Antibody variants against an Azospirillum CheW-like domain-containing protein

The target, a CheW-like domain-containing protein from Azospirillum or one domain of it: MEAVEGERVAGYLILTDIEGRRHALRASTVLGISEADDFGDECLLQMPGGRLLRVKRSLDEILTWLC

The starting antibody Fv: VH: EVQLVQSGAEVKKPGSSVKVSCKASGGSFSDKIFSWVRQAPGQGLEWMGAIRHSRDVTNYAQKFQGRVTITADESTSTAYMELSSLRSEDTAVYYCARSETTQSELDYWGQGTLVTVSS VL: NFMLTQPHSVSESPGKTVTISCTRSSGSIGSSFVQWYQQRPGSAPTTVIYEDDKRPSGVPDRFSGSIDSSSNSASLTISGLKTEDEADYYCQSKDSSDQILVFGGGTKLTVL

Predicted structure:
């Protein structure tokens, strides 16, 4: 059974980056979110250790999932 | 229910301009993304550009840069596409399409507007 | 920018299965979602697959989408083929760097 983007599985949120790779993350590890384009279609998630994750989702969608 | 109703067919001379309208009903207008897509007779779909009015953002395919202008009028819930310096190869059906969540997904389409460019 | 290449035409008999490919010329197919549109003659396109493999409400489950990273392609599969499936099919994706949409050249599906 493949985890669905936006769902929580064992406390992990699943997101897909712009490379098509899936990431499982704890919502609490998202330090900040910035829009990455003028249309508002993509975001940069600030992760621990100075890592940035660019995802194919709008800010509003990500905020809905982090709640 | 979302509906996109476009203006009627037009016959134009080379060198002139055409402005096609797309009146939207159902839901909020200014925060949606409207794309224009054309299809020449017997040919495929070709994306021309898009607008998100609430963010004052427009973007155009490089092929049409300088000839196309996409605008919106929130008070009438209408998007517009104007193509200038028309040539015979601009003869096509012009569609407007609306995206609900992201630009990449064209969720609703207008009925199409035939623009014929002939001398 | 990248191109999306589809076969020009495919044909198959009613009740059989057809697969329409959509190959991306540069960059990863997985970098943006792939949509599939059906267009019947004289009509506007309608969505049959969005976000790679999801179906809008009202689209039969015999329509399915998939991504193959090794061939850098997307596929639309129609099983239990019906004569009403005869149409043109377009794949579409986004070029995130330029914020433009890219359509495949289209595939004419004939059901014989």
């Amino acid at each position: 059974m493949e985890a669905v983007e936006g769902e929580r599985v064992a406390g992990y949120l699943i997101l897909t980056d712009i490379e098509g790779r899936r990431h499982a993350l704890r919502a609490s590890t998202v330090l900040g979110i910035s829009e990455a384009d003028d249309f508002g279609d993509e975001c940069l998630l600030q992760m621990p250790g100075g890592r940035l994750l660019r995802v194919k989702r709008s800010l509003d969608e990500i905020l809905t999932w982090l709640c | 229910e979302v509906q996109l109703v476009q203006s009627g067919a037009e016959v134009k001379k080379p060198g002139s301009s055409v402005k096609v309208s797309c009146k939207a009903s159902g839901g909020s207008f200014s925060d949606k993304i409207f794309s224009w897509v054309r299809q020449a007779p017997g040919q495929g779909l070709e994306w021309m550009g898009a607008i998100r009015h609430s963010r004052d953002v427009t973007n155009y395919a490089q092929k049409f840069q300088g000839r196309v202008t996409i605008t919106a009028d929130e008070s009438t819930s209408t998007a517009y596409m104007e193509l200038s310096s028309l040539r015979s190869e601009d003869t096509a059906v012009y569609y407007c399409a609306r995206s609900e969540t992201t630009q990449s997904e064209l969720d609703y389409w207008g009925q199409g507007t035939l623009v014929t460019v002939s001398s | 920018n990248f191109m999306l290449t589809q076969p020009h035409s495919v044909s198959e008999s009613p009740g059989k299965t057809v697969t329409i490919s959509c190959t991306r010329s540069s960059g990863s197919i997985g970098s943006s979602f792939v949509q599939w549109y059906q267009q019947r003659p004289g009509s506007a396109p309608t969505t049959v697959i969005y976000e790679d493999d999801k179906r809008p409400s009202g689209v039969p489950d015999r329509f399915s989408g998939s991504i193959d990273s090794s061939s850098n392609s997307a596929s639309l599969t129609i099983s239990g083929l019906k004569t009403e499936d005869e149409a043109d099919y377009y794949c579409q994706s986004k070029d995130s760097s330029d914020q433009i949409l890219v359509f495949g050249g289209g595939t004419k599906l004939t059901v014989l």

The site centres on an acidic target loop running from Asp37 to Glu42. Its Phe39 sits among heavy chain (HC) residues, while the light chain (LC) meets the loop's acids and the nearby Lys56 and Arg57. Antibody residues carry HC or LC, target residues have no prefix, and numbering is sequential along each chain. All structures and changes in binding come from computation, not experiment.

The first step makes LC E51W in CDR-L2, replacing a glutamate that forms a salt bridge with Arg57. The variant is predicted to bind worse than the start, which remains the running best. It has no reliable pose, but losing the charge pair is a plausible cause.

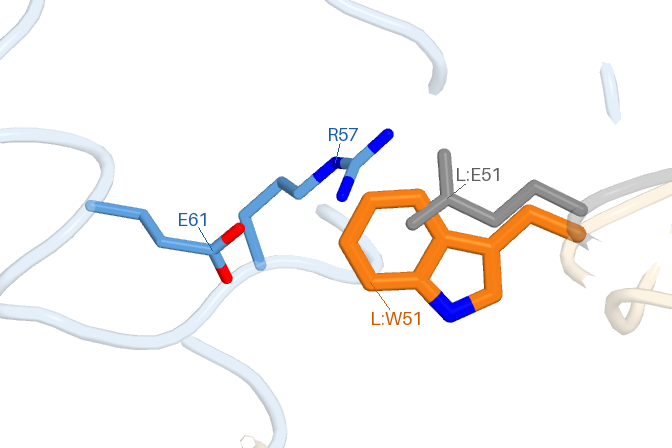
LC E51W overlaid on the earlier pose, with the old side chain gray, the new one orange, and target Arg57 and Glu61 blue. Each close-up shows one of several predicted models, with close polar atoms joined by dashes; a bond that most other predictions lack is treated as absent in the text.

LC G30V changes a CDR-L1 glycine whose backbone hydrogen-bonds to Lys56. The edit is predicted to be advantageous and joins the running best. Valine keeps that bond and rests against Glu19, while LC Gln99 gains a hydrogen bond to the Asp38 backbone. The small nonpolar side chain probably covers surface that glycine leaves open.

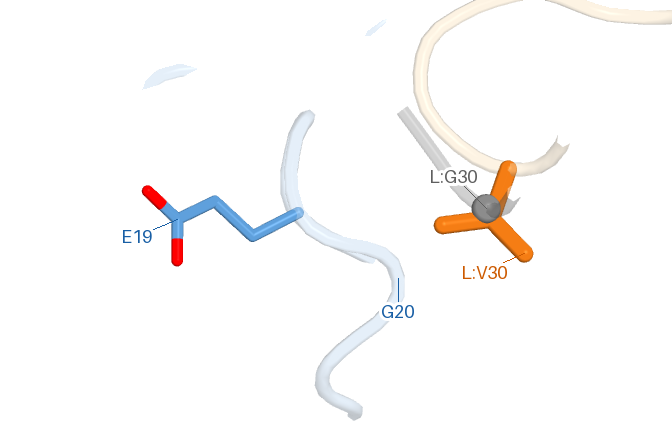
LC G30V beside target Glu19 and Gly20.

In CDR-H3, HC T102E replaces a threonine lying against Asp41. Predicted binding is far worse, and the edit is dropped. No dependable pose emerges, though a longer, negative side chain would likely sit badly beside this acidic loop.

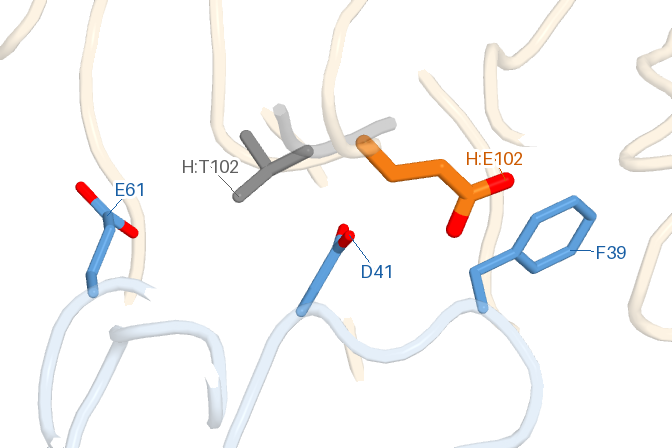
HC T102E overlaid on the earlier pose, with target Phe39, Asp41 and Glu61.

The next step, LC F33H, alters the CDR-L1 ring that leans on Lys56 and Arg57. It is predicted to be tolerated, with about the same binding, so the running best keeps phenylalanine. Histidine holds Lys56 but not Arg57, and HC Ser104 gains a hydrogen bond to Asp41, which may offset the loss.

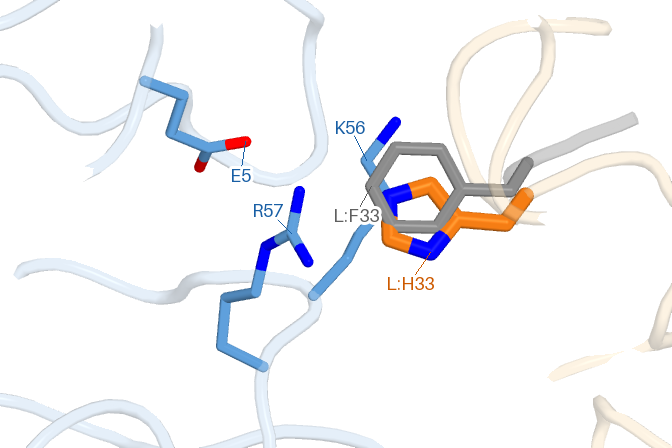
LC F33H with target Glu5, Lys56 and Arg57.

LC S32N and LC F33T come together, replacing a serine that only grazes Lys56 and the ring against Lys56 and Arg57. The pair is predicted to be very damaging and is set aside. The variant cannot be placed with confidence. Losing the ring may matter, but this step cannot separate the edits.

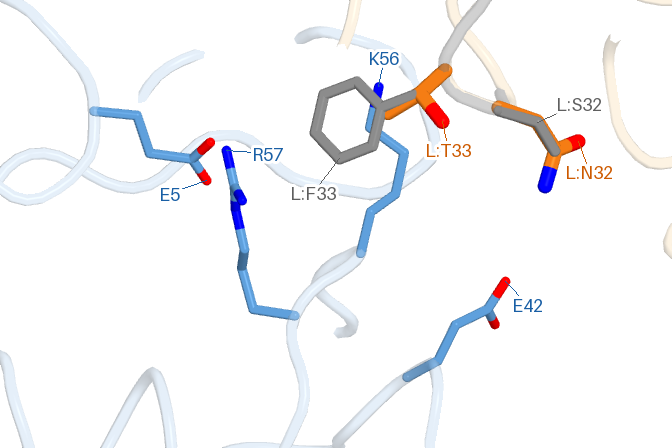
LC S32N and LC F33T overlaid on the earlier pose, with target Glu5, Glu42, Lys56 and Arg57.

HC Q103L changes a CDR-H3 glutamine that touches Phe39 and hydrogen-bonds through its backbone to Asp41. This variant is predicted to bind better and becomes the running best. Leucine keeps both contacts and probably makes a better nonpolar neighbour for the ring. Elsewhere, HC Arg55 settles against Phe39, LC Lys94 trades a salt bridge with Asp37 for one with Glu42, and LC Gln99 loses its bond to Asp38.

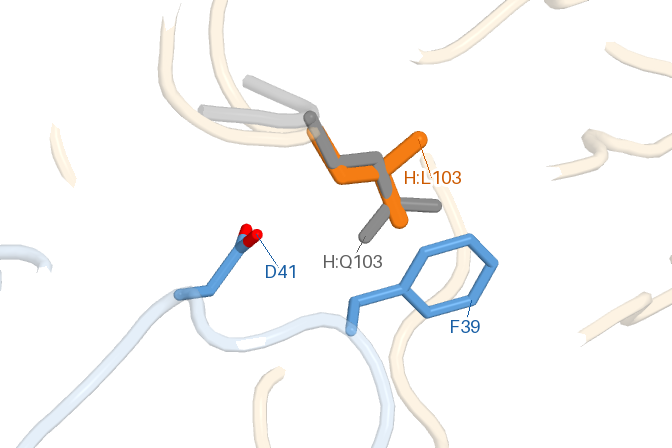
HC Q103L beside target Phe39 and Asp41.

The following step pairs HC R55K with LC F33Y. The CDR-H2 arginine forms a salt bridge with Glu35 and touches Phe39, while the phenylalanine meets Lys56 and Arg57. Together the edits are predicted to be damaging, and neither is kept. Tyrosine retains the packing and adds hydrogen bonds to Glu5 and Arg57, but lysine makes no lasting contact, and HC Arg52 takes over Glu35 while losing its bond to the Phe39 backbone. That rearrangement may be the cost, though neither edit is tested alone.

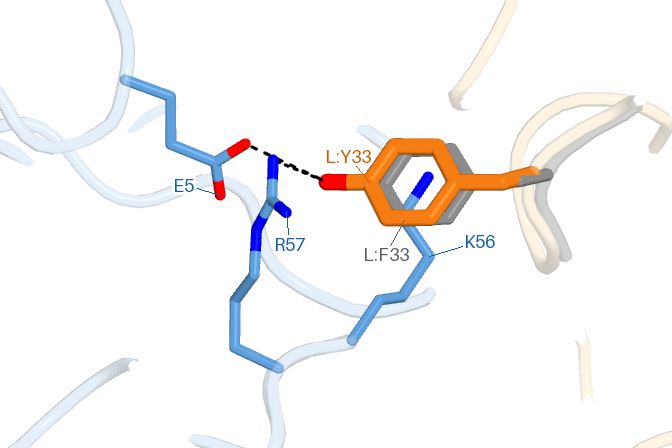
LC F33Y with target Glu5, Lys56 and Arg57.

LC E51W is now made on the current running best, where the glutamate pairs with Arg57 and lies near the like-charged Glu61. The variant is predicted to bind far worse, so glutamate stays. Tryptophan lies against Arg57 and Glu61, and LC Lys94 loses its bridge to Glu42. Bulk apparently cannot replace the charge pair with Arg57.

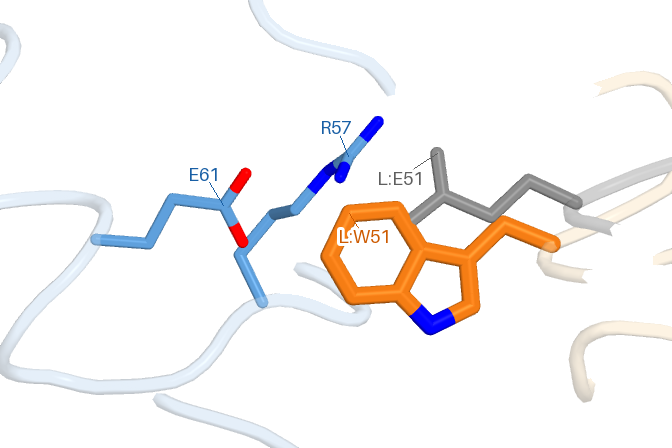
LC E51W beside target Arg57 and Glu61.

LC F33L puts a branched side chain in place of the ring against Lys56 and Arg57. Binding is predicted to be worse, and the running best stands. Leucine reaches both residues, but HC Ala50 and HC Arg55 lose touch with Phe39, despite new polar contacts elsewhere. Since histidine is tolerated, a flat ring may matter more here than hydrophobicity.

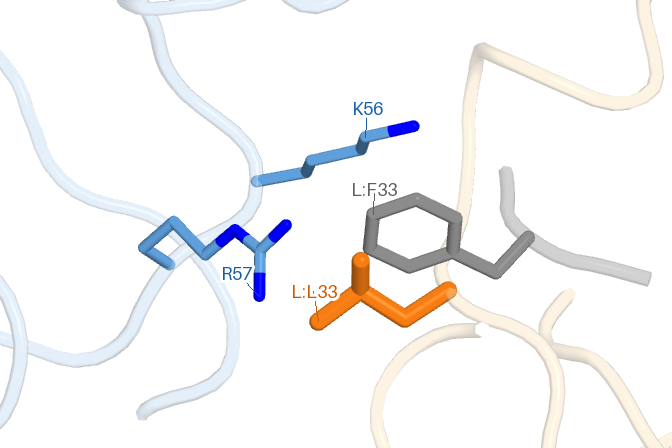
LC F33L with target Lys56 and Arg57.

Next come HC R52K and LC K94Y. The CDR-H2 arginine lies against Phe39 and hydrogen-bonds to its backbone, while the CDR-L3 lysine forms salt bridges with Asp41 and Glu42. The pair is predicted to be advantageous, and both edits enter the running best. HC Lys52 keeps only the packing, while LC Tyr94 hydrogen-bonds to Asp37 and covers Asp41 and Glu42. HC Ser104 bonds to Asp41 and LC Gln99 to the Asp38 backbone, although HC Arg55 leaves Phe39 and LC Ser96 loses its bond to Glu42. Packing and hydrogen bonds may outweigh the lost salt bridges, but neither edit can be credited alone.

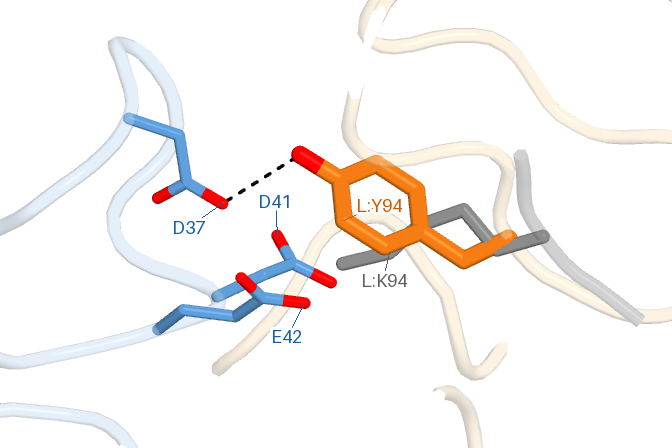
LC K94Y with target Asp37, Asp41 and Glu42.

HC T102I makes the threonine against Asp41 larger and nonpolar. The edit is predicted to be very damaging and is discarded. The pose shifts: isoleucine touches Phe39 and Asp41 and bonds to the latter through its backbone, while HC Leu103 loses its hold on both and HC Ala50 leaves Phe39. Taken with the glutamate variant, this suggests that the position needs a small side chain.

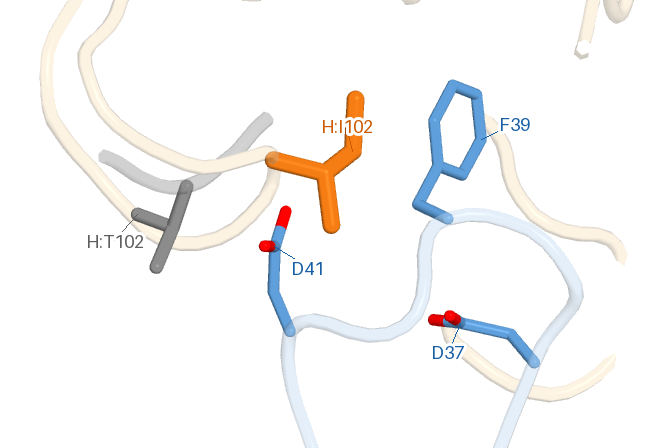
HC T102I with target Asp37, Phe39 and Asp41.

LC K54E reverses a positive CDR-L2 charge that sits close to Arg57. Predicted binding is essentially unchanged, and lysine is retained. Glutamate finds no stable partner, and LC Val30 loses a contact with Gly20. Charge at this position seems to matter little.

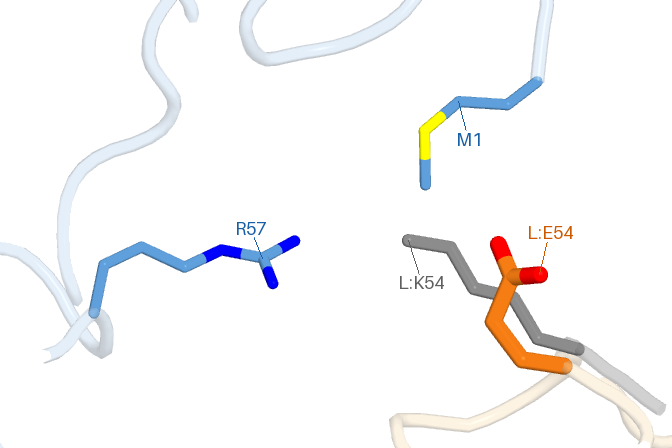
LC K54E with target Met1 and Arg57.

In CDR-L3, LC Q99R replaces a glutamine that lies along Asp37 and Asp38 and hydrogen-bonds to the Asp38 backbone. The variant is predicted to bind far worse and is not carried forward. Arginine makes only a salt bridge with Asp38, while HC Ser104 loses a bond to Asp41 and LC Tyr94 leaves Glu42. Glutamine's close fit is probably worth more than an opposite charge.

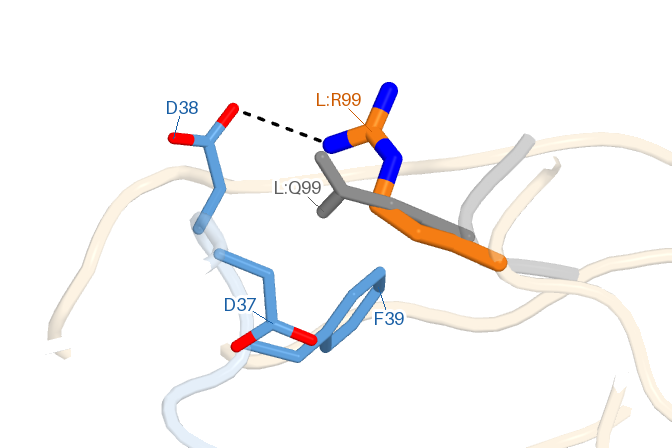
LC Q99R beside target Asp37, Asp38 and Phe39.

LC S32Y enlarges the CDR-L1 serine, which just brushes Glu42 and Lys56. This is predicted to be highly damaging, so serine stays. Tyrosine meets Glu42 and hydrogen-bonds to it, and LC Ser31 reaches Ile18, but LC Val30 comes away from Glu19. These contacts do not explain so large a loss.

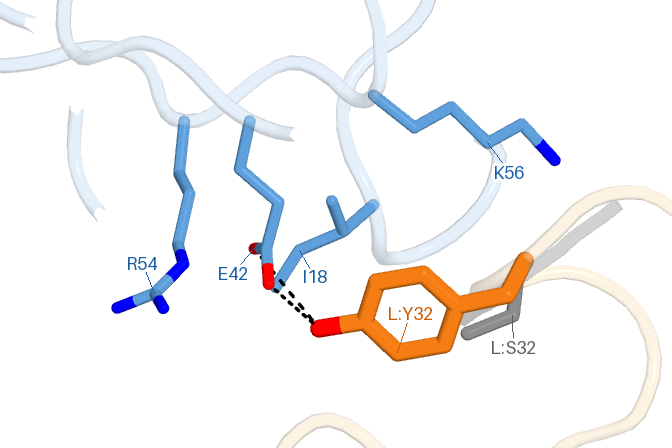
LC S32Y with target Ile18, Glu42, Arg54 and Lys56.

HC L103I reshapes the leucine that touches Phe39 and bonds through its backbone to Asp41. The variant is predicted to bind worse, leaving the running best unchanged. Isoleucine keeps those contacts and also leans on Asp41, while LC Tyr94 shifts its packing from Glu42 to Asp37. Branching nearer the backbone may fit less well, though the contacts give no clear cause.

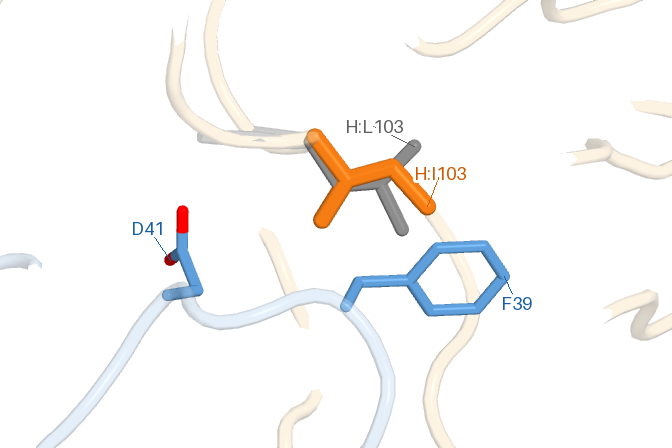
HC L103I beside target Phe39 and Asp41.

The best design overall carries HC R52K, HC Q103L, LC G30V and LC K94Y. It is predicted to bind far better than the start, and its interface is modelled with confidence.

Its sequence: VH: EVQLVQSGAEVKKPGSSVKVSCKASGGSFSDKIFSWVRQAPGQGLEWMGAIKHSRDVTNYAQKFQGRVTITADESTSTAYMELSSLRSEDTAVYYCARSETTLSELDYWGQGTLVTVSS VL: NFMLTQPHSVSESPGKTVTISCTRSSGSIVSSFVQWYQQRPGSAPTTVIYEDDKRPSGVPDRFSGSIDSSSNSASLTISGLKTEDEADYYCQSYDSSDQILVFGGGTKLTVL

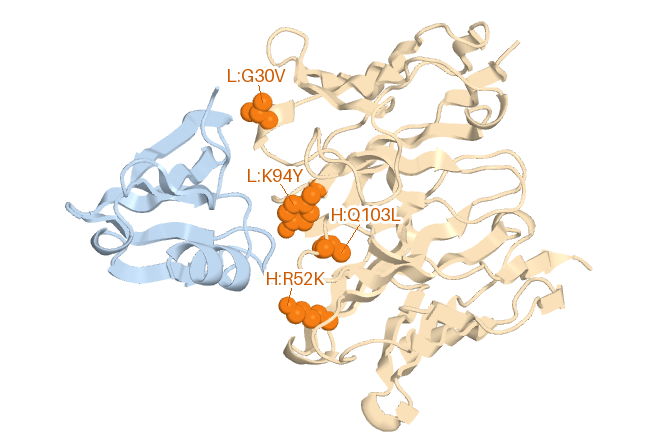
The final complex, with the target pale blue, the antibody pale orange, and side chains that differ from the start as orange spheres.

For this target, the predictions favor enclosing Phe39 with HC Ile33, HC Ala50, HC Lys52, HC Val57, HC Asn59 and HC Leu103, where leucine does better than glutamine or isoleucine. Along the acidic loop they favor neutral side chains that pack or hydrogen-bond: small HC Thr102 and HC Ser104 at Asp41, LC Gln99 at Asp37 and Asp38, and LC Tyr94, which is tested only alongside HC Lys52. Around that core, the favored design has a small nonpolar LC Val30 against Glu19 and Gly20, a flat ring at LC position 33 against Lys56, and salt bridges from LC Glu51 to Arg57 and from HC Arg55 to Glu35.

The predictions argue against larger side chains at HC position 102, tyrosine at LC position 32, removing the ring at LC position 33, and trading LC Glu51 for tryptophan. They also disfavor arginine at LC position 99, however well its charge appears to match the acidic loop.